The target is the antitoxin Xre/MbcA/ParS toxin-binding domain-containing protein from Castellaniella.

Target sequence: MNEYMALESVDIIDVVRMGVPALAIDDLARGMGVPSARLITWMGWPVAAIERKIRARSALSKAAGGQVFLLIQLISQIQQMVNESGNPDGFDAAAWLGNWLTELNPALGCVSPGEYMDTAAGFSLLSDTLARMQSGAYV

Starting nanobody, numbered sequentially along the chain: QVQLVESGGGLVQSGDSLRLSCTASGRTSSISYIGWYRQAPGKRRELVADISSDGSTEYADSVKGRFTISRDNTKDTVYLQMNSLKPEDTAVYYCNALVYFSLYRYWGKGTQVTVSS

A model of the two together, with the target as the first chain:
């Protein structure tokens, strides 16, 4: 049902090592309901350079591929949270994340969470923020 | 996983047409891009054309206006209509699929296209 839940952590690591296709950015952006240019900007990448890689069907750098991996881990985390505590029928973790990343977040100092996706530390902050939501910190 | 089987290659003369087909099987619902690459002797494998799950197409500059990619989703089959073939189009043509958010790449065994003058 949800393709993001089908990926194993080991499979993702192997993909990063072999080179993540730049097309993955277009697919992830589509699933998240955000423009590809928006996602590229959030990741801290030059838009024109990534768009050239997409057109050429080439691979991302190893560092950029690692950031794609972190994004997929966030999507998987959200899906797992819903599976454990809600009704997963019809839930789209990628689309939910795309909306959540866009809107200003008071818990992050009223900054769009997407602004934190340019570093591994930023991804850790986003993961921790999502985990606190599950633990009832917002209930 | 995904398996890809090509057909339709052969020997033709310059100016002729050929139609390649590629049938995908396995977890085909996870295919985000499917299409054709080619490799001539001594050259790198290069994109010819592909089509996304939403129907968007991309073509190499060298084939624009001569080749057309199309997809029959009811049969998990992609086609490459190759018109006005040139000797420079001589290559092994490989079906290629990107799956799981375009993270994994699968290849067919390839089909030879030879264009004589």
């Amino acid at each position: 049902m949800n393709e993001y839940m089908a990926l194993e952590s080991v499979d993702i690591i192997d993909v990063v090592r072999m080179g993540v296709p730049a097309l993955a950015i277009d697919d992830l952006a589509r699933g998240m309901g955000v423009p590809s240019a928006r996602l590229i900007t959030w990741m801290g990448w030059p838009v024109a350079a990534i768009e050239r890689k997409i057109r050429a069907r080439s691979a991302l750098s190893k560092a950029a591929g690692g950031q794609v991996f972190l994004l997929i881990q966030l999507i998987s985390q959200i899906q797992q949270m819903v599976n454990e505590s809600g009704n997963p029928d019809g839930f789209d973790a990628a689309a939910w994340l795309g909306n959540w990343l866009t809107e200003l977040n008071p818990a992050l100092g009223c900054v769009s969470p997407g602004e934190y996706m340019d570093t591994a530390a930023g991804f850790s902050l986003l993961s921790d923020t999502l985990a606190r939501m599950q633990s009832g910190a917002y209930v | 996983q995904v398996q890809l089987v090509e057909s339709g290659g052969g020997l033709v003369q310059s100016g002729d047409s050929l139609r390649l087909s590629c049938t995908a099987s396995g977890r085909t619902s996870s295919i985000s891009y499917i299409g054709w690459y080619r490799q001539a002797p001594g050259k790198r494998r290069e994109l010819v054309a592909d089509i996304s799950s939403d129907g968007s197409t991309e073509y190499a500059d060298s084939v624009k206006g001569r080749f057309t990619i199309s997809r029959d989703n009811t049969k998990d089959t992609v086609y490459l209509q190759m018109n006005s073939l040139k000797p420079e189009d001589t290559a092994v043509y490989y079906c290629n699929a990107l799956v799981y958010f375009s993270l994994y790449r699968y290849w067919g065994k390839g089909t030879q296209v030879t264009v004589s003058s």

All structures and binding outcomes here are computational predictions, and none has been measured.

## Variant 1: positions 54 and 103

With Asp54 to Asn in CDR2 and Leu103 to Ile in CDR3, the nanobody is predicted to bind better than the starting design. Position 54 gives up a salt bridge to target Arg30, keeping only marginal contact. Leu103 lies against target Val15 and Ile72, whereas Ile103 meets Phe69 and Ile72. The branched isoleucine may suit this hydrophobic patch, although neither substitution is tested alone. This variant becomes the current lead.

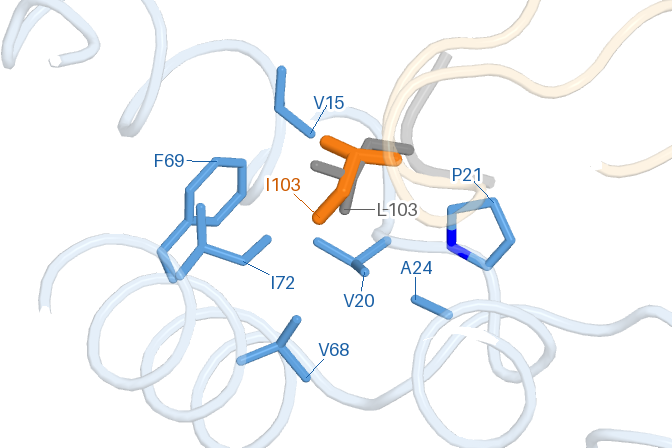
Leu103 to Ile near target Val15, Phe69 and Ile72, with the old side chain in gray, the new one in orange and target residues in blue. These views use one predicted model apiece and draw its polar contacts as dashes; some don't hold up in repeat predictions, and the text doesn't count them.

## Variant 2: position 27

Arg27 to Asn in CDR1 leaves computed binding about the same. The arginine only grazes target Asn2 and the asparagine makes no lasting contact, so there is probably little to lose. The current lead is unchanged.

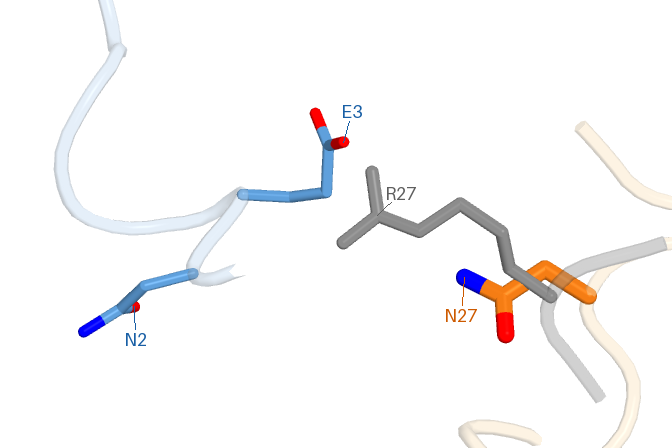
Arg27 to Asn beside target Asn2 and Glu3.

## Variant 3: positions 32 and 100

Ser32 to Lys in CDR1 and Tyr100 to Met in CDR3 give a variant that is expected to be a weaker binder. Position 32 trades a hydrogen bond to target Asp27 for a salt bridge to Glu3, and position 100 shifts from target Ile72 to Ala6 and Leu7. Binder Phe101 and Arg105 gain contacts, but Leu98 leaves target Leu23. The new interactions apparently do not repay the lost ones, and neither substitution is kept.

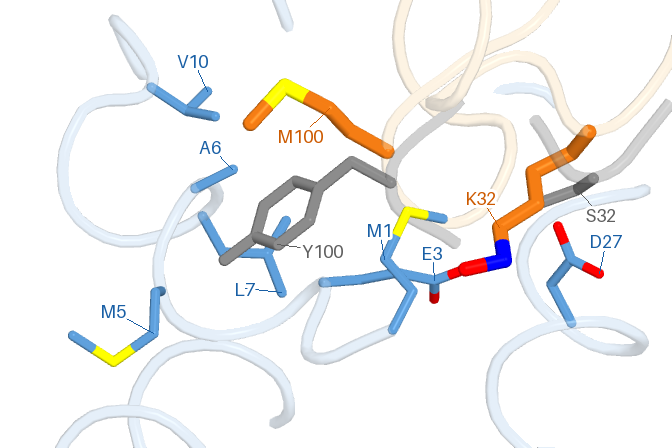
Tyr100 to Met and Ser32 to Lys, with target Glu3, Ala6, Leu7 and Asp27.

## Variant 4: positions 32, 33 and 50

Computed binding goes down sharply with Ser32 to Val and Tyr33 to Arg in CDR1, plus Asp50 to Glu in CDR2. The variant cannot be placed reliably on the target. Valine lacks the hydroxyl that binds target Asp27, arginine puts a charge beside hydrophobic Leu23, and the longer glutamate may distort the salt bridge to target Arg57. Any of these could contribute, and all are discarded.

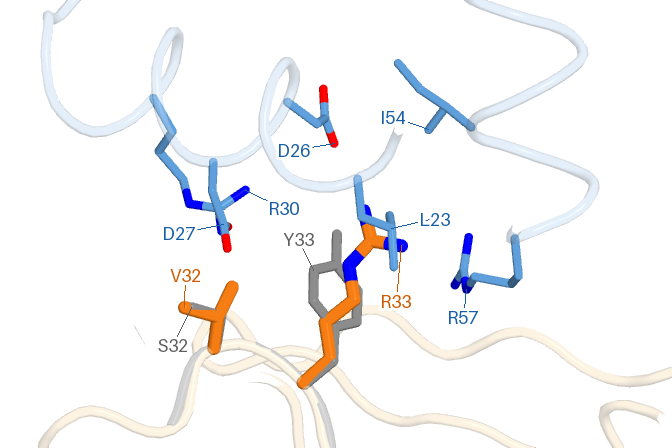
Tyr33 to Arg and Ser32 to Val, laid onto the earlier design's pose near target Leu23, Asp27 and Arg57.

## Variant 5: positions 53, 58 and 101

The combination of Ser53 to Ala and Glu58 to Asp in CDR2 with Phe101 to Ile in CDR3 ranks far lower and yields no dependable binding mode. In the current lead, Ser53 has no persistent contact, Glu58 rests against target Arg57, and Phe101 nestles among target Tyr4, Asp27 and Leu28. Losing that ring is a plausible cause, though it is not isolated. The current lead stays.

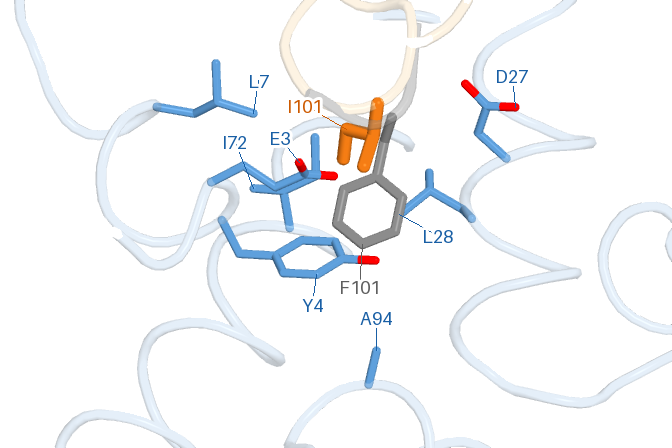
Phe101 to Ile among target Tyr4, Asp27 and Leu28.

## Variant 6: position 50

Asp50 to Tyr is predicted to bind far worse, and its position on the target becomes uncertain. The substitution replaces the salt bridge partner of target Arg57 with a bulky, neutral ring. Lost charge, crowding or both could account for the drop. Asp50 is retained.

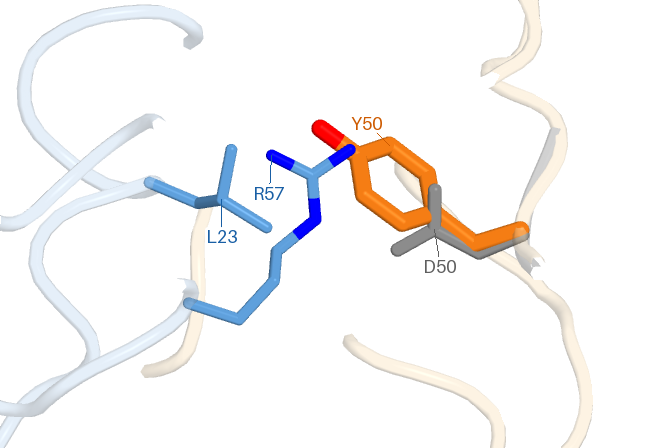
Asp50 to Tyr, laid onto the earlier design's pose beside target Leu23 and Arg57.

## Variant 7: position 58

For Glu58 to Asn, the predicted effect is neutral. Both side chains lie against target Arg57, and binder Tyr100 gains a hydrogen bond to the backbone of target Met5. Unlike Asp50, Glu58 forms no salt bridge, which may be why its charge is dispensable. The substitution is not adopted.

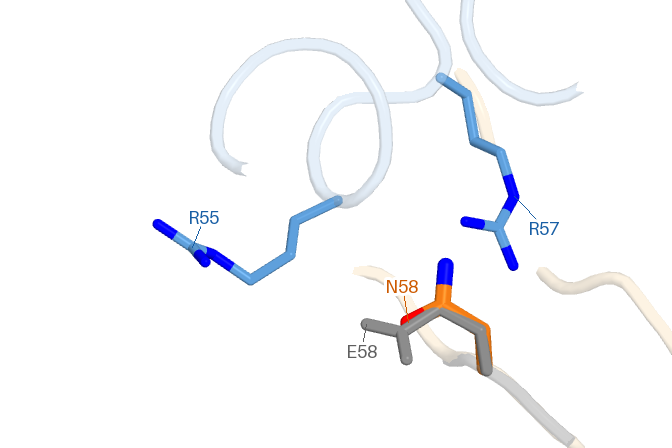
Glu58 to Asn next to target Arg55 and Arg57.

## Variant 8: positions 30 and 33

Ser30 to Asp and Tyr33 to Trp, both in CDR1, rank about level with the current lead. Trp33 preserves the contact with target Leu23 and adds a hydrogen bond to target Asp27, while binder Tyr100 bonds to the target's Met5 backbone. However, binder Ser102 loses its backbone hydrogen bond to Asp27, and position 30, previously unengaged, brings a negative charge near target Glu3. Gains and losses may cancel, and neither change is kept.

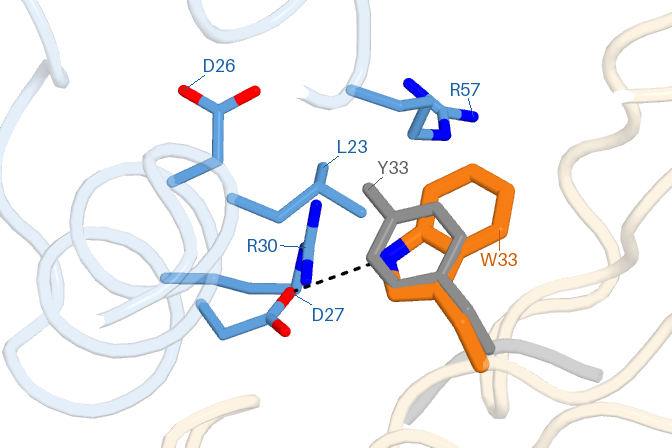
Tyr33 to Trp with target Leu23, Asp26 and Asp27.

## Variant 9: position 105

Arg105 to Lys in CDR3 is expected to make a weaker binder. The arginine brushes target Pro21 and Arg57, while the lysine has the same charge and settles against Pro21. These contacts do not explain the decline. Arg105 stays.

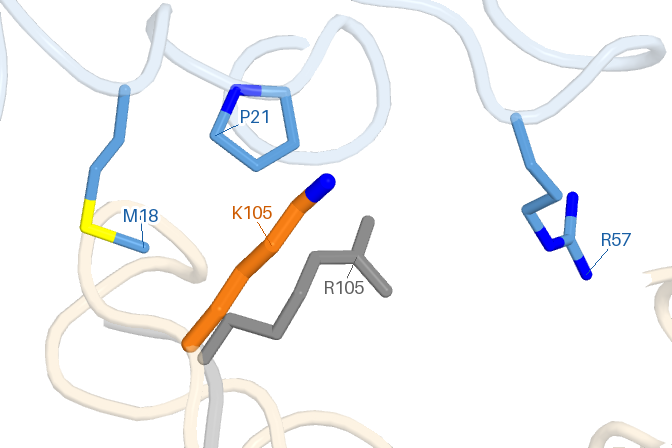
Arg105 to Lys near target Met18, Pro21 and Arg57.

## Variant 10: position 32

The predicted effect of Ser32 to Tyr is strongly negative, with no credible placement of the nanobody. Serine hydrogen-bonds to target Asp27 at short range, and tyrosine carries its hydroxyl much farther out on a large ring. Together with the lysine and valine variants, this suggests a need for a small polar residue. The serine is kept.

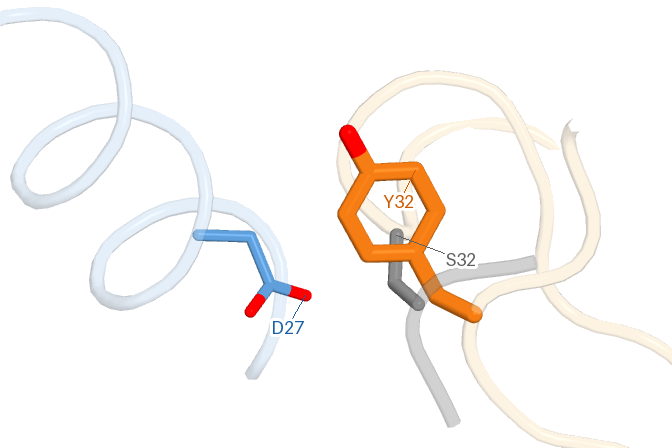
Ser32 to Tyr beside target Asp27.

## Variant 11: position 54

Computed binding goes up with Asn54 to Tyr. Where asparagine hardly reaches target Arg30, tyrosine both lies against it and hydrogen-bonds to it. Binder Arg27 also gains a salt bridge to target Glu3. An aromatic ring offers a broad surface to an arginine side chain, which probably contributes to the gain. This variant becomes the current lead.

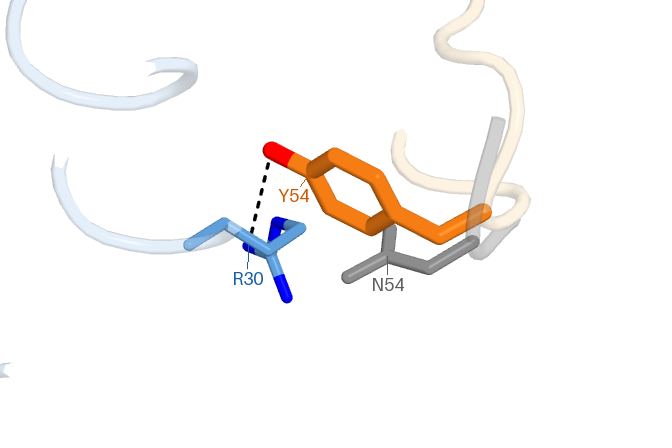
Asn54 to Tyr beside target Arg30.

## Variant 12: positions 100, 101 and 104

Tyr100 to Arg, Phe101 to Tyr and Tyr104 to His, all in CDR3, are together expected to make a stronger binder. Tyr101 keeps the contacts with target Tyr4, Asp27 and Leu28 and extends to Gly31 and Ala94. Position 100 gives up target Met5, Leu7 and Ile72 for a faint contact with Asp27. Position 104 moves from target Leu7, Asp11 and Val15 to Asp14.

Elsewhere, binder Ile103 gains target Leu7 and Val20, and binder Tyr33 hydrogen-bonds to target Asp26. Binder Arg27 loses its salt bridge, and Ser102 leaves target Leu23 and Ala24. The loop may seat better around Tyr101 and Ile103, but no single substitution can be credited. All three enter the current lead.

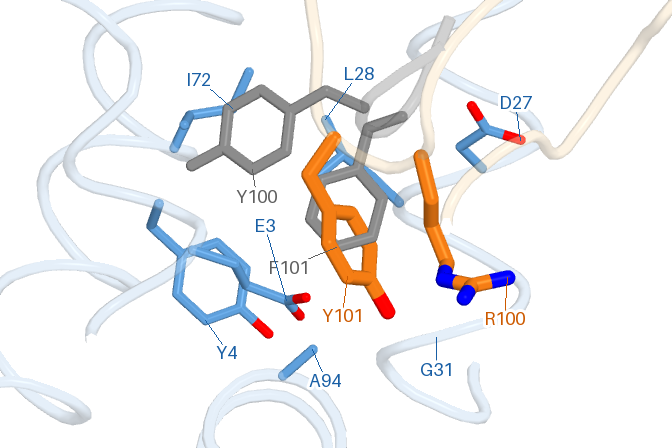
Phe101 to Tyr and Tyr100 to Arg, with target Tyr4, Asp27, Leu28, Gly31, Ile72 and Ala94.

## Variant 13: positions 50, 98 and 101

A variant with Asp50 to Ser, plus Leu98 to Arg and Tyr101 to Lys in CDR3, ranks much lower and has no reliable bound structure. It removes the charge paired with target Arg57 and places positive charges where side chains packed against target Leu23, Tyr4 and Leu28. Each change is plausibly harmful, and none is kept.

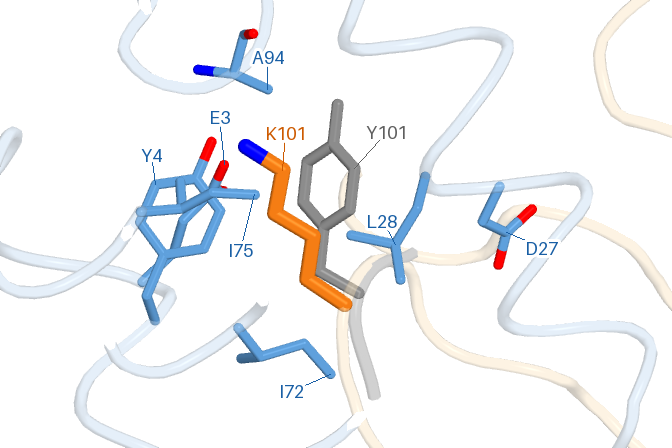
Tyr101 to Lys, laid onto the earlier design's pose near target Tyr4, Asp27, Leu28 and Ala94.

## Variant 14: positions 98 and 104

With Leu98 to Pro and His104 to Met, the nanobody is predicted to bind much worse, and its orientation is unresolved. The replaced residues contact target Leu23 and Asp14, respectively. Proline restricts the backbone and could reshape CDR3, while methionine is a less polar neighbor for aspartate. Their effects cannot be separated, and the current lead stands.

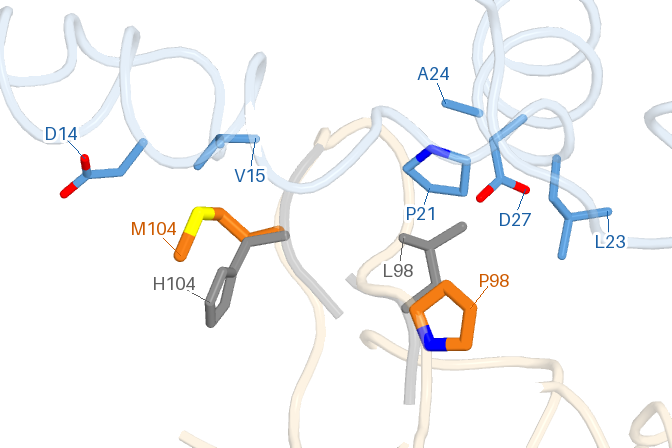
His104 to Met and Leu98 to Pro near target Asp14, Val15 and Leu23.

## Variant 15: position 58

Glu58 to Ala makes little difference to computed binding, even though most of the contact with target Arg57 disappears. As with asparagine, the result suggests that this side chain contributes little. Glu58 remains.

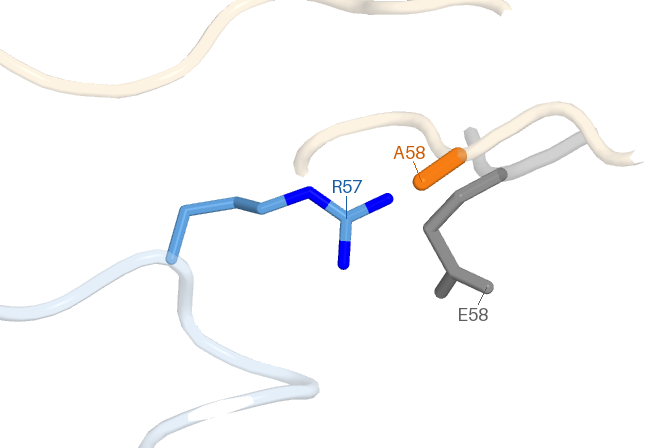
Glu58 to Ala beside target Arg57.

## Variant 16: positions 54, 58 and 98

Tyr54 to Gly, Glu58 to Asn and Leu98 to His have a large negative predicted effect. In the current lead, Tyr54 lies against target Arg30 and now hydrogen-bonds to Asp27, and glycine does neither. His98 keeps target Leu23 and adds Ala24 and a hydrogen bond to Asp27. Asn58 still meets target Arg57 and was neutral earlier, so the missing ring or the more polar residue at 98 is the likelier cause. The variant is dropped.

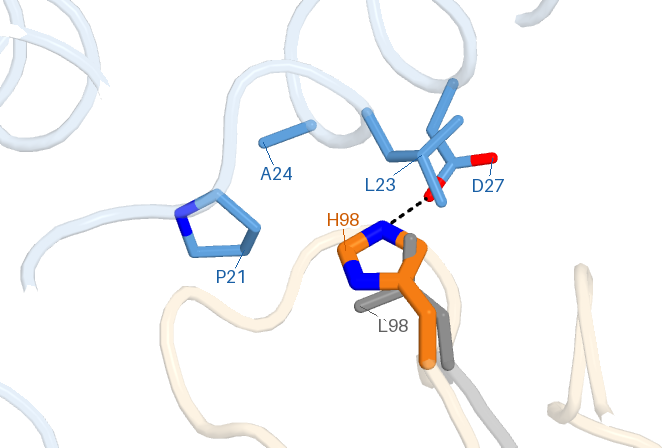
Leu98 to His with target Pro21, Leu23, Ala24 and Asp27.

## Variant 17: positions 54 and 105

Pairing Tyr54 to Gly with Arg105 to Glu lowers computed binding. Position 54 again loses target Arg30 and Asp27, while Glu105 still contacts target Pro21. Binder Ser32 loses its hydrogen bond to Asp27, and the Tyr101 backbone gains one. Either substitution may be responsible, and neither is adopted.

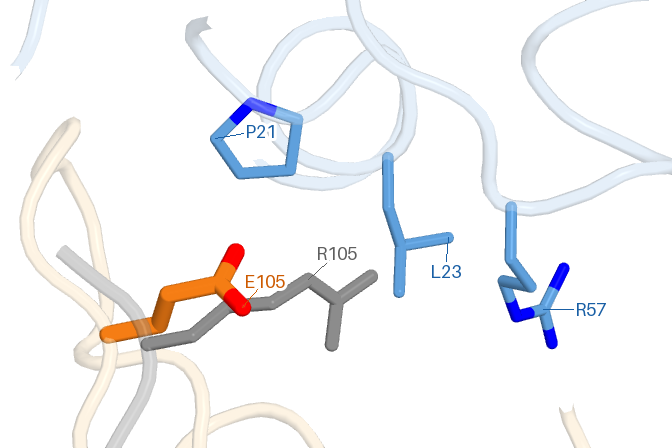
Arg105 to Glu near target Pro21, Leu23 and Arg57.

## Variant 18: position 101

Tyr101 to Leu ranks lower than the current lead. Leucine retains target Tyr4 and Leu28 but misses Asp27, Gly31 and Ala94. Hydrophobicity alone thus seems insufficient at a site that a longer aromatic side chain fills more completely. Tyr101 is kept.

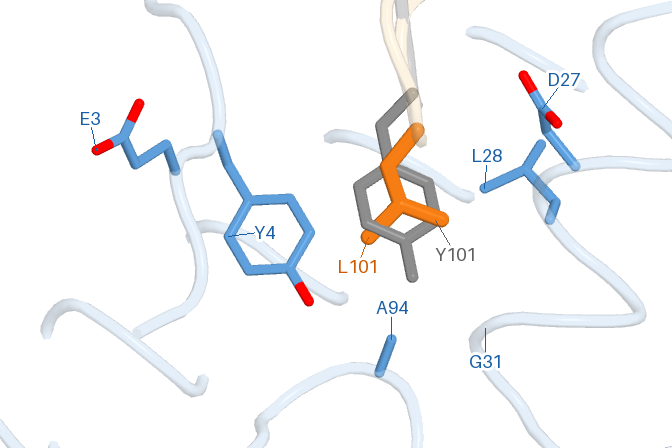
Tyr101 to Leu among target Tyr4, Asp27, Leu28, Gly31 and Ala94.

## The resulting design

Variant 12 is the best design overall, with a confidently modelled interface, and is predicted to bind far better than the starting nanobody. It carries Asp54 to Tyr, Tyr100 to Arg, Phe101 to Tyr, Leu103 to Ile and Tyr104 to His.

Final sequence: QVQLVESGGGLVQSGDSLRLSCTASGRTSSISYIGWYRQAPGKRRELVADISSYGSTEYADSVKGRFTISRDNTKDTVYLQMNSLKPEDTAVYYCNALVRYSIHRYWGKGTQVTVSS

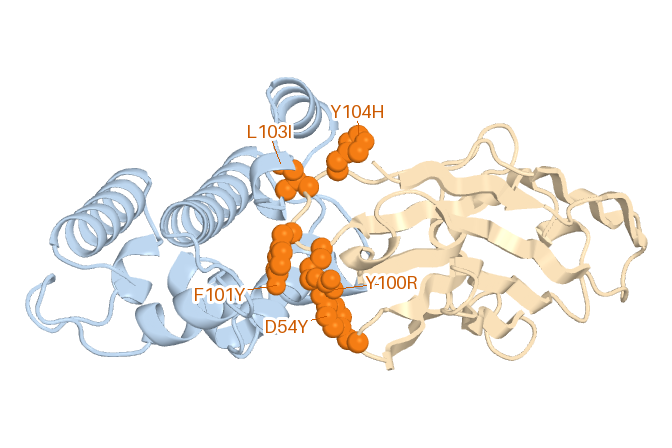
The final complex, with the target in pale blue, the binder in pale orange and side chains that differ from the start as orange spheres.

## What the predictions favor

The predictions favor aromatic residues at binder position 101, among target Tyr4, Asp27, Leu28, Gly31 and Ala94, and at position 54, against target Arg30. They support a small polar residue at 32 for target Asp27, and aspartate at 50 for target Arg57, which framework Tyr37 and Leu47 also contact. Binder Ile103 supplies hydrophobic packing against target Leu7, Val15, Val20, Phe69 and Ile72, while Tyr33 and Leu98 cover target Leu23. Arginine is preferred to lysine at 105, for unclear reasons.

Binder positions 27 and 58 appear tolerant. The changes to avoid are bulk at 32, loss of Asp50 and a non-aromatic residue at 101. Glycine at 54 and polar residues or proline at 98 also look unfavorable, although they are tested only alongside other substitutions.